Editing a nanobody against a bacterial antibiotic biosynthesis monooxygenase

Target, the monooxygenase: MNIPKALVRPTLFFGAALALIACHTNPGTQTPQKVRLAKVVIDSTQLESYKKILKEEIEASVQKEPGVLTLYAVFEKERPSHLTILEIYASEEAYQSHIKTPHFLKYKNGTAAMVKALELIDADPLIPGLKIK

Starting nanobody: QVQLQESGGGSVQAGGSLKLSCAASGRTFSIYSIGWFRQAPGQDREFVATITRKGITYYADSVKGRFTISRDNAKNTGYLQMNSLKPEDTAVYYCAAVLFSDDDYTVQEVYWGQGTQVTVSS

The two are predicted to dock like this:
């Protein structure tokens, strides 16, 4: 099942008279963080194999890619084959680099036949600077 | 719709070799990634190797350097060459065919074979 593309978000531009435009740079000219939830359902007969591969991918990504700020995966207690990954990338460019890495591609190609369902939800963080201590 | 048939399983002494085949019928084989998985009794099915439609290969660490995955699109067949076999390689081996979407690498289709037994005795 194809997941629809995220809707284009309106950009608010705080402009005043032309004099302010001449002196002003938009604070958002840097690419904003990319935040996403990946909701995954795994074939229960392959769950431990999936966890091993996912762990390897997450560890490699956070160690080797400064632009991968977190890949925080949690499995539901009542439905252990259901997981959510909170993905935070420093930018869209960091995400595009991430999906071309050998460790990501190994994960994606090695686990594809284990995945029963995948939902990818682009998200806006409430507190972008909040970190796990 | 794709149907997959594994063959080439059997019994072999440790250190021996086997070559598994995965013959596909029903749809054009060349658009699928082909994977091999294995399951020992009482264990989860685990990833062994995959080859993309463009021929790029990925291996589980436990088999890297001993196993080689390949494909022949003209024959609609994937292969797994297994060298230096160990008793720990004893399992039912399954072939899978996976179709990815072009835009975000989501899985659109998965097909499984029925499996072929590989037994490695010490």
């Amino acid at each position: 099942m194809n997941i629809p593309k995220a809707l284009v978000r309106p950009t608010l531009f705080f402009g005043a008279a032309l004099a302010l435009i001449a002196c002003h740079t938009n604070p958002g000219t840097q690419t904003p963080q990319k935040v996403r939830l990946a909701k995954v359902v795994i074939d229960s007969t392959q769950l431990e194999s999936y966890k091993k591969i996912l762990k390897e991918e997450i560890e490699a990504s956070v160690q080797k890619e400064p632009g991968v700020l977190t890949l925080y995966a949690v499995f539901e207690k009542e439905r252990p084959s259901h997981l959510t990954i909170l993905e935070i990338y420093a930018s869209e460019e960091a995400y595009q680099s991430h999906i071309k890495t050998p460790h990501f591609l190994k994960y994606k190609n090695g686990t594809a036949a284990m995945v029963k369902a995948l939902e990818l939800i682009d998200a806006d963080p409430l507190i972008p600077g909040l970190k796990i201590k | 719709q794709v149907q997959l048939q594994e063959s080439g399983g059997g019994s072999v002494q440790a250190g021996g070799s086997l070559k598994l085949s995965c013959a596909a019928s029903g749809r054009t084989f060349s658009i699928y990634s082909i994977g091999w998985f294995r399951q020992a009794p009482g264990q989860d099915r685990e990833f062994v190797a995959t080859i993309t439609r463009k021929g790029i290969t990925y291996y589980a660490d436990s088999v890297k350097g001993r196993f080689t995955i390949s494909r022949d699109n003209a024959k609609n067949t994937g292969y797994l060459q297994m060298n230096s076999l160990k008793p720990e390689d004893t399992a039912v081996y399954y072939c899978a065919a996976v179709l990815f979407s072009d835009d975000d690498y989501t899985v659109q289709e998965v097909y499984w074979g029925q499996g072929t037994q590989v037994t490695v005795s010490s």

The site centres on a helical stretch of the target from Leu105 to Met114, met by the binder's CDR2, CDR3 and framework. The framework also reaches target Thr45, Gln46 and the adjoining helix. Numbering is sequential along each chain, with no antibody scheme.

All structures here are computed, and every effect on binding is a prediction drawn from those structures, with nothing measured. Each step edits the reference, the best design so far, and is compared with it.

Step 1. What does Y105V do in CDR3? Prediction: The variant ranks better and becomes the reference. Binder Tyr105 lies against target Lys108, whereas the smaller valine only grazes Lys108 and target Tyr95. Next door, binder Asp104 gains a salt bridge and a backbone hydrogen bond to Lys108. Removing the ring may let this charged pair meet.

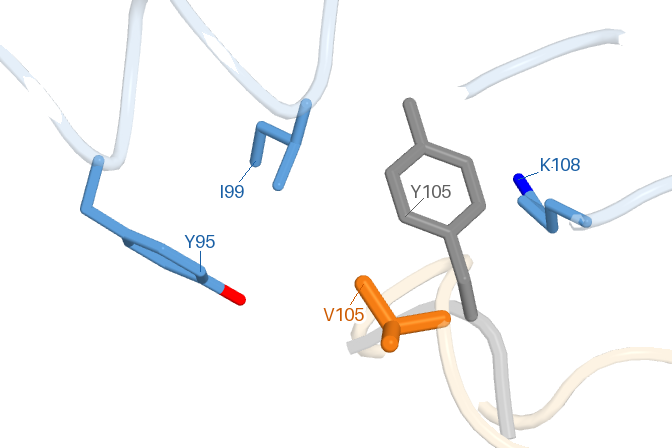
Y105V with target Tyr95, Ile99 and Lys108, showing the old side chain in gray, the new one in orange and target residues in blue. Each close-up shows one of several predicted models, with close polar atoms joined by dashes; the description keeps to bonds found in a majority of the models.

Step 2. How does Y58F in CDR2 fare with V98A and V105G in CDR3? Prediction: The design ranks worse, so the reference stays. Without its hydroxyl, binder residue 58 keeps target Leu105 and Lys106 but trades Asn109 for Pro102. Ala98 and Gly105 make only faint contact. Binder Ser33 and Tyr59 gain hydrogen bonds, while Asp104 loses its links to target Lys108 and Asp44 its bond to target Leu47. The losses may outweigh the gains, but no single edit can be blamed.

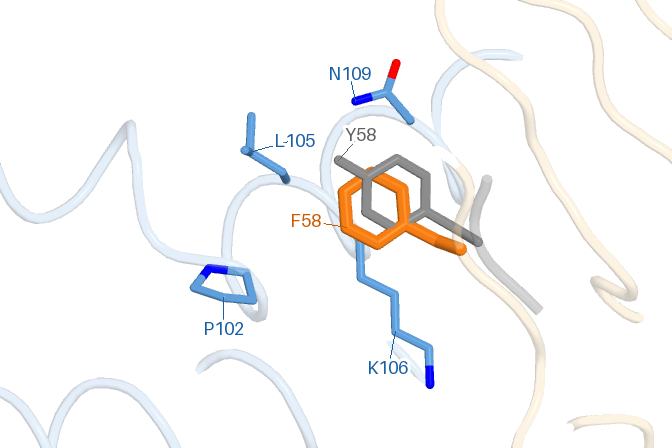
Y58F with target Pro102, Leu105, Lys106 and Asn109.

Step 3. What follows from T50K in CDR2? Prediction: This is a far poorer predicted binder. Binder Thr50 rests against target Asn109, and with lysine the complex has no reliable placement. A long, charged side chain probably fits badly so close to the helix.

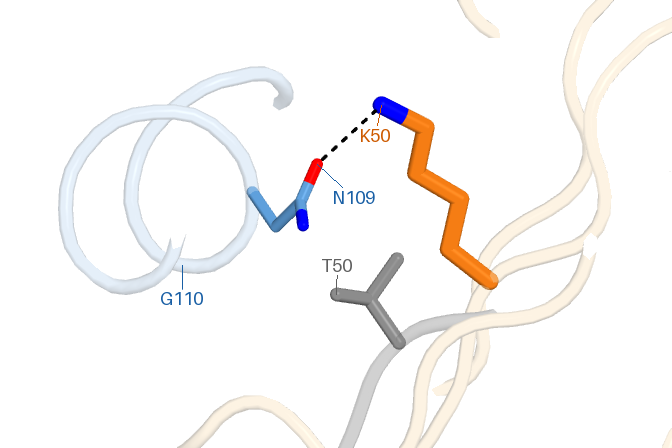
T50K with target Asn109 and Gly110.

Step 4. What happens with Y58E and Y59F in CDR2 plus F100L in CDR3? Prediction: The combination ranks far worse. In the reference, binder Tyr58 covers target Leu105, Lys106 and Asn109, Tyr59 brushes Lys106, and Phe100 lies on Lys108 and Ala112. The variant's position is too uncertain to read new contacts. Losing the rings at 58 and 100 is a plausible cause, though neither is isolated here.

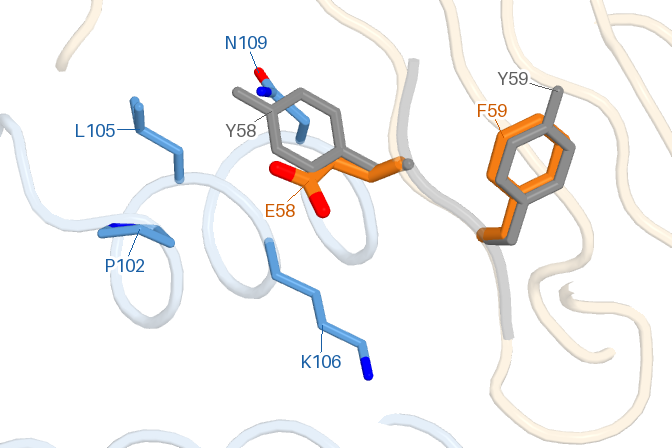
Y58E and Y59F with target Pro102, Leu105, Lys106 and Asn109.

Step 5. And Y58G on its own? Prediction: It ranks far worse. Glycine reduces the tyrosine's broad contact to a slight touch on target Lys106. Binder Ser33, Phe37 and Ile56 find new contacts, but Phe37 leaves target Ala113, and Asp44 loses its hydrogen bonds to the backbone of target Leu47 and Glu48. The ring seems to help seat the whole binder.

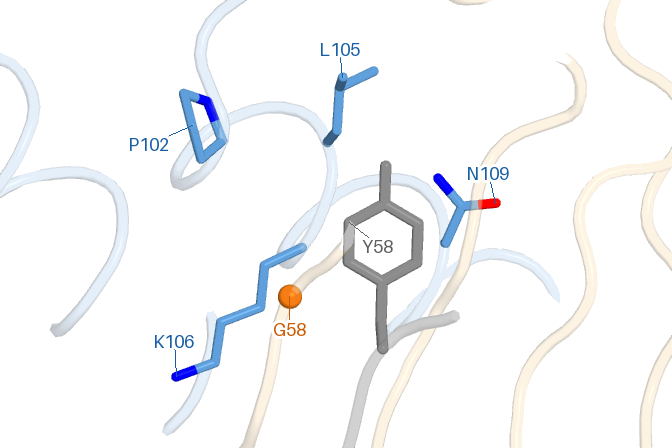
Y58G with target Pro102, Leu105, Lys106 and Asn109.

Step 6. What is the effect of V98L in CDR3? Prediction: The result is a far poorer predicted binder. Leucine meets target Ala112 and Ala113 just as valine does, and binder Thr50 gains a hydrogen bond to the backbone of target Asn109. The framework, however, loses contacts: Phe37 with target Met114, Arg45 its backbone bond with Thr45, and Trp112 with Gln46. The longer side chain may prop the surfaces apart.

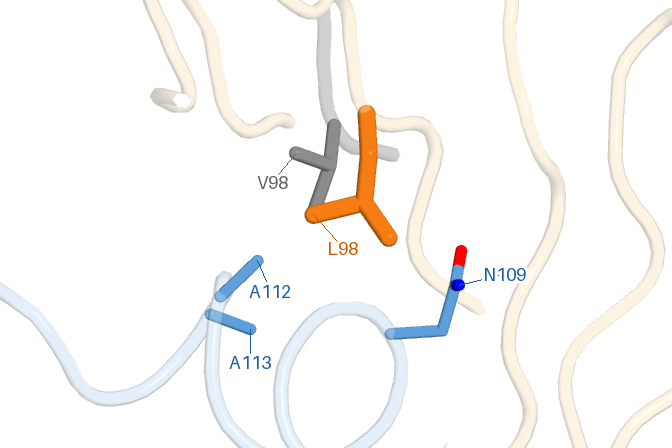
V98L with target Asn109, Ala112 and Ala113.

Step 7. How does V98A compare? Prediction: It ranks about the same, and the reference is unchanged. Alanine gives up valine's contact with target Ala113 and only skims Ala112. That packing apparently contributes little, so this position tolerates less bulk more readily than more.

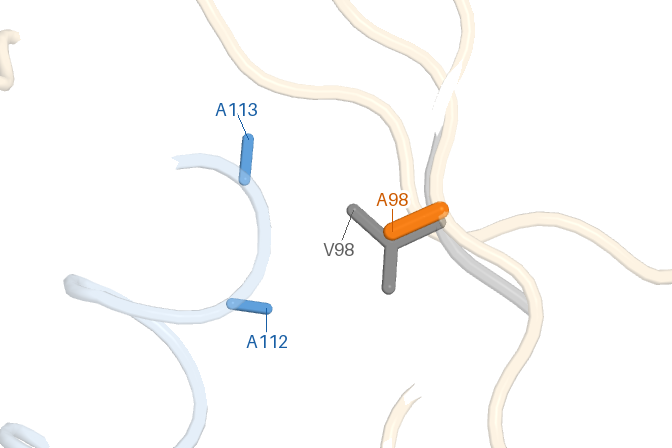
V98A with target Ala112 and Ala113.

Step 8. What about Y59F alone? Prediction: The ranking is essentially level, and the edit is not kept. Tyrosine and phenylalanine at this binder position both make only glancing contact with target Lys106, which suggests the hydroxyl does little for the interface.

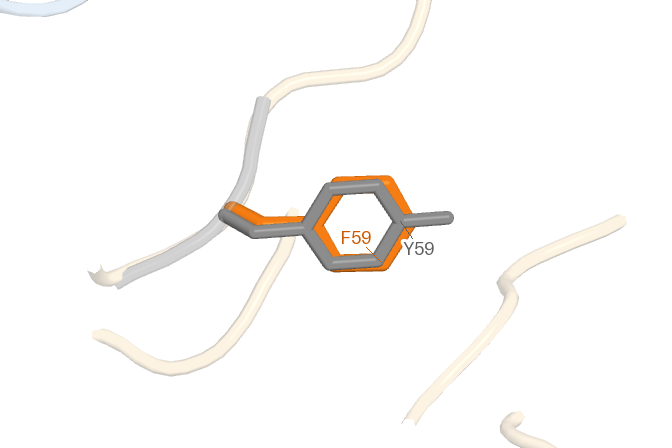
Y59F, with no target residue close enough to be drawn.

Step 9. What comes of T52S and Y59K in CDR2 with V110M in CDR3? Prediction: Together they rank far worse. Binder residue 52 loses its faint contact with target Asn109, Lys59 still brushes target Lys106, and Met110 sits on Ala113 as valine does. Binder Asp44 loses its hydrogen bond to target Leu47, and Trp112 leaves Gln46. Added bulk at 110 or a positive charge near Lys106 could contribute, but the effects cannot be separated.

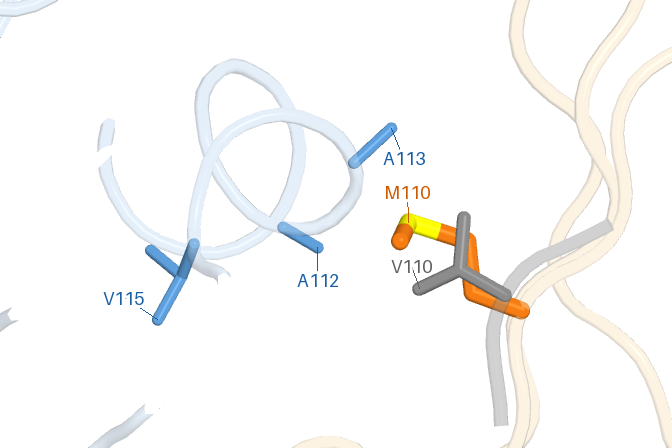
V110M with target Ala112, Ala113 and Val115.

Step 10. What does V107P do in CDR3? Prediction: It gives a better predicted binder, which becomes the reference and carries Val105 and Pro107. Proline keeps valine's contact with target Ala112 and also reaches Val115. Its nonpolar ring suits these small hydrophobic residues, and its restricted backbone may steady the loop.

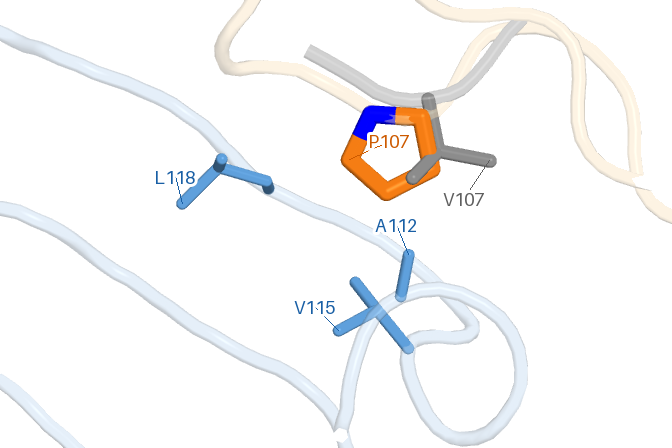
V107P with target Ala112, Val115 and Leu118.

Step 11. How do Y58F, V98A and V105G fare on this reference? Prediction: The design ranks better, and all three edits are carried forward. Binder Phe58 again swaps target Asn109 for Pro102, Ala98 skims Ala112, and residue 105 goes from lying on target Phe104 to grazing Lys108. Binder Ser33 gains a hydrogen bond to target Asn109, and Phe47 and Tyr59 gain backbone bonds to Ser49 and Lys106. Binder Asp44 loses its contacts with target Gln46, Leu47 and Glu48. The same edits rank worse in step 2, where only Pro107 is missing, so their value depends on it. Perhaps a stiffer loop accommodates the flexible glycine.

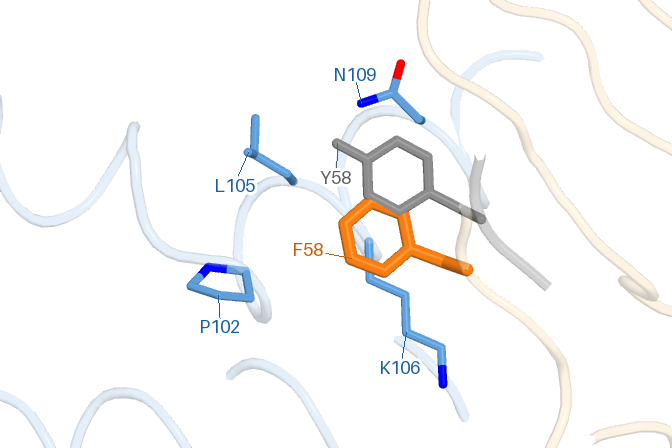
Y58F with target Pro102, Leu105, Lys106 and Asn109.

Step 12. What happens with F58V? Prediction: The variant ranks far worse. Binder Phe58 spans target Pro102, Leu105 and Lys106, and with valine no dependable arrangement emerges. Hydrophobic character alone seems insufficient, since a short, branched side chain is unlikely to cover the same patch.

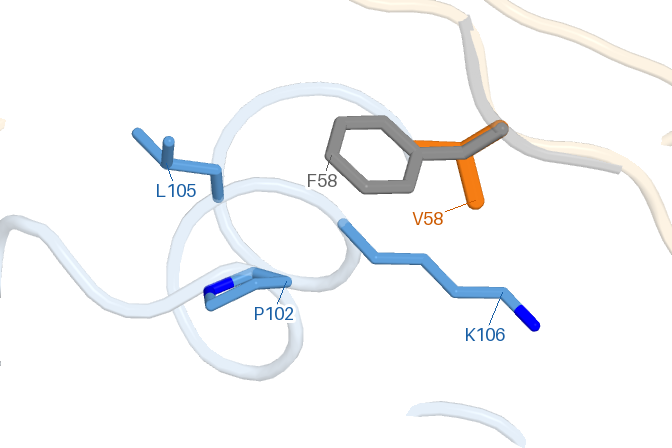
F58V, laid onto the earlier design's pose, with target Pro102, Leu105 and Lys106.

Step 13. What if F58E is combined with A98L and T106G in CDR3? Prediction: This makes a far poorer predicted binder, with no trustworthy placement. The edits remove the ring that covers target Pro102, Leu105 and Lys106, add bulk beside Ala112, and take binder Thr106 off the strand residues Leu118 and Leu120. Steps 5, 6 and 12 make the first two changes suspect, but the separate role of Thr106 remains unknown.

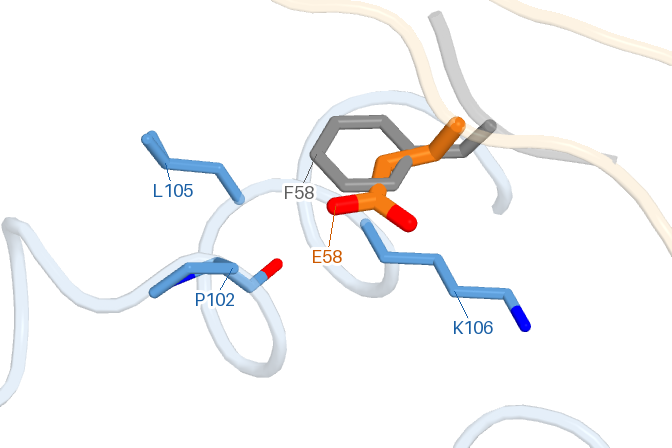
F58E with target Pro102, Leu105 and Lys106.

Step 14. Where does Y59E leave the design? Prediction: It ranks worse. The backbone hydrogen bond to target Lys106 survives, as it needs no particular side chain. Binder Asp61, however, now lies close to the like-charged target Glu56. Repulsion in a more acidic CDR2 neighbourhood may explain the decline, whereas neutral phenylalanine is tolerated in step 8.

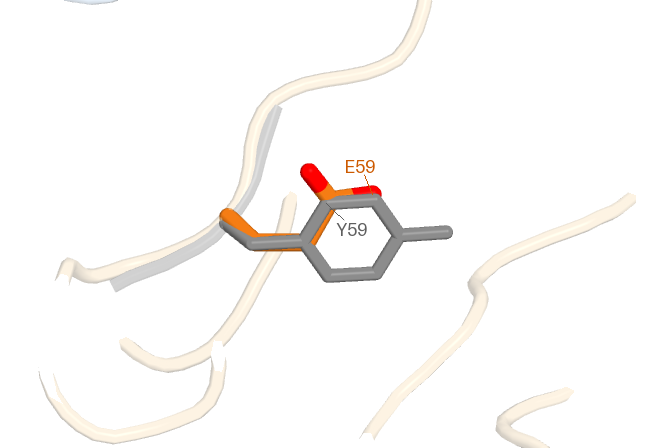
Y59E, with no target residue close enough to be drawn.

Step 15. What results from F58Y with S101D and P107V in CDR3? Prediction: The set ranks far worse, and the binder cannot be placed with confidence. In the reference, Phe58 lies on target Pro102, Leu105 and Lys106, Pro107 touches Ala112, and Ser101 has no consistent target contact. Tyr58 and Val107 both occur in earlier references, so the trouble may be the new charge, or the loss of proline while Gly105 remains.

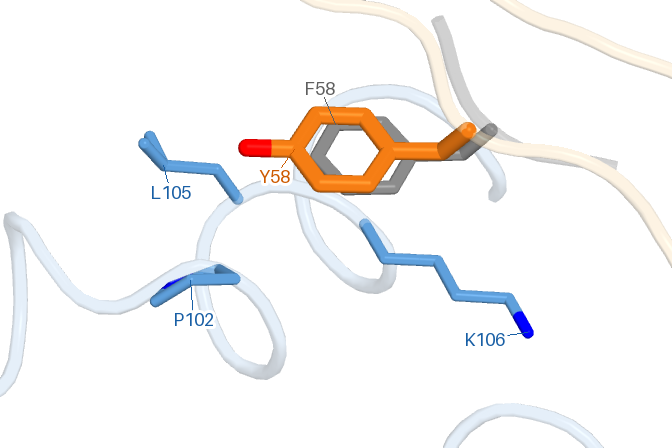
F58Y with target Pro102, Leu105 and Lys106.

Step 16. How does F58W perform? Prediction: Tryptophan yields a far poorer predicted binder. Phenylalanine's fit against target Pro102, Leu105 and Lys106 gives way to an uncertain complex. Given the glycine and valine results, the patch seems to need a ring, but a fused double ring may be too large.

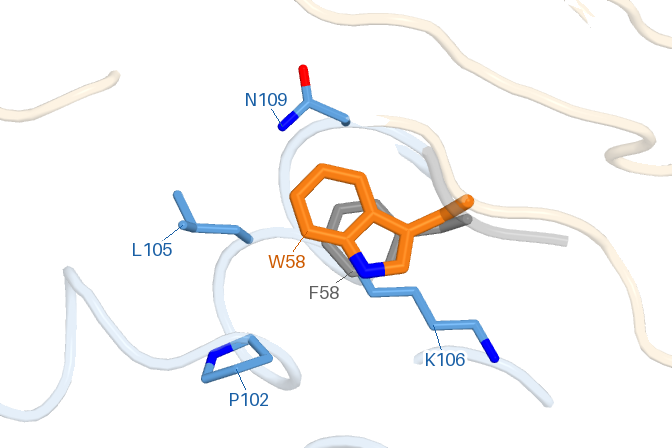
F58W with target Pro102, Leu105, Lys106 and Asn109.

Step 17. What does T50H bring? Prediction: It ranks far worse. Binder Thr50 fits against target Asn109, while histidine, like lysine before it, leaves the binding geometry unresolved. Both replacements are larger than threonine and only lysine is reliably charged, so crowding is the likelier shared cause.

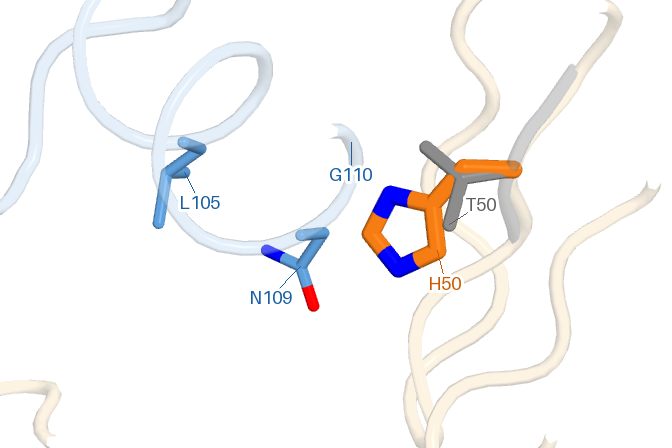
T50H, laid onto the earlier design's pose, with target Leu105, Asn109 and Gly110.

Step 18. What is the effect of F100W? Prediction: The design ranks far worse. Tryptophan retains phenylalanine's contacts with target Lys108, Asn109 and Ala112. Binder Asp44 regains target Gln46 and Glu48, and Phe58 reaches Asn109, but Thr106 leaves Leu120 and Pro107 leaves Ala112. The larger ring may displace CDR3, although the contacts do not fully explain so large a drop.

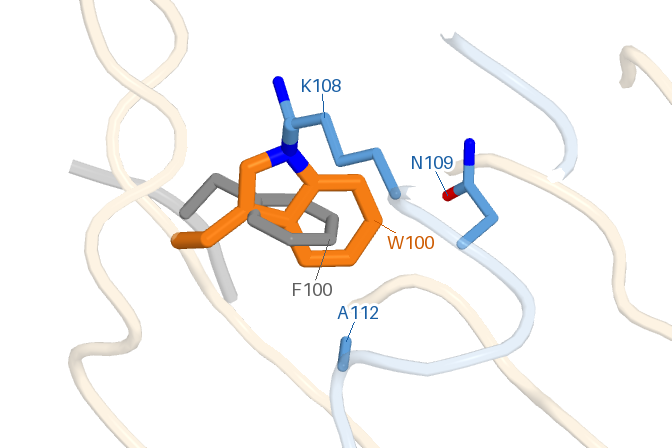
F100W with target Lys108, Asn109 and Ala112.

The best design overall comes from step 11 and carries Y58F, V98A, Y105G and V107P. It ranks far better than the start, with a confidently predicted interface.

Final nanobody: QVQLQESGGGSVQAGGSLKLSCAASGRTFSIYSIGWFRQAPGQDREFVATITRKGITFYADSVKGRFTISRDNAKNTGYLQMNSLKPEDTAVYYCAAALFSDDDGTPQEVYWGQGTQVTVSS

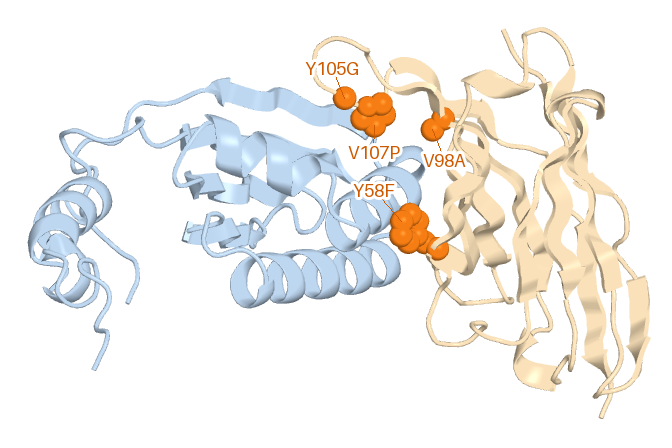
The final complex, with the target in pale blue, the binder in pale orange and side chains that differ from the start as orange spheres.

What does this target want from a binder? The predictions favor a close fit along its helix from Pro102 to Met114. Binder position 58 does best with a single aromatic ring over target Leu105 and Lys106, and position 100 with phenylalanine against Lys108, Asn109 and Ala112. Small side chains suit the space between them: threonine at 50, and alanine or valine at 98. Proline is favored at 107, and Phe58, Ala98 and Gly105 help as a set only in its presence.

Around this core, binder Ser33 hydrogen-bonds to target Asn109, and Asp104 and Thr106 reach the strand at Leu120. Binder Phe37, Phe47, Val110 and Trp112 supply nonpolar contact from target Gly110 to Met114, while Arg45 pairs its backbone with target Thr45. None of these is edited alone, so their individual importance is untested.

The predictions argue against added bulk at binder positions 50 and 98, tryptophan at 58 or 100, loss of the ring at 58, and glutamate at 59. An edit that keeps its own contacts can still disturb distant ones, so the predictions favor side chains that leave the whole interface seated.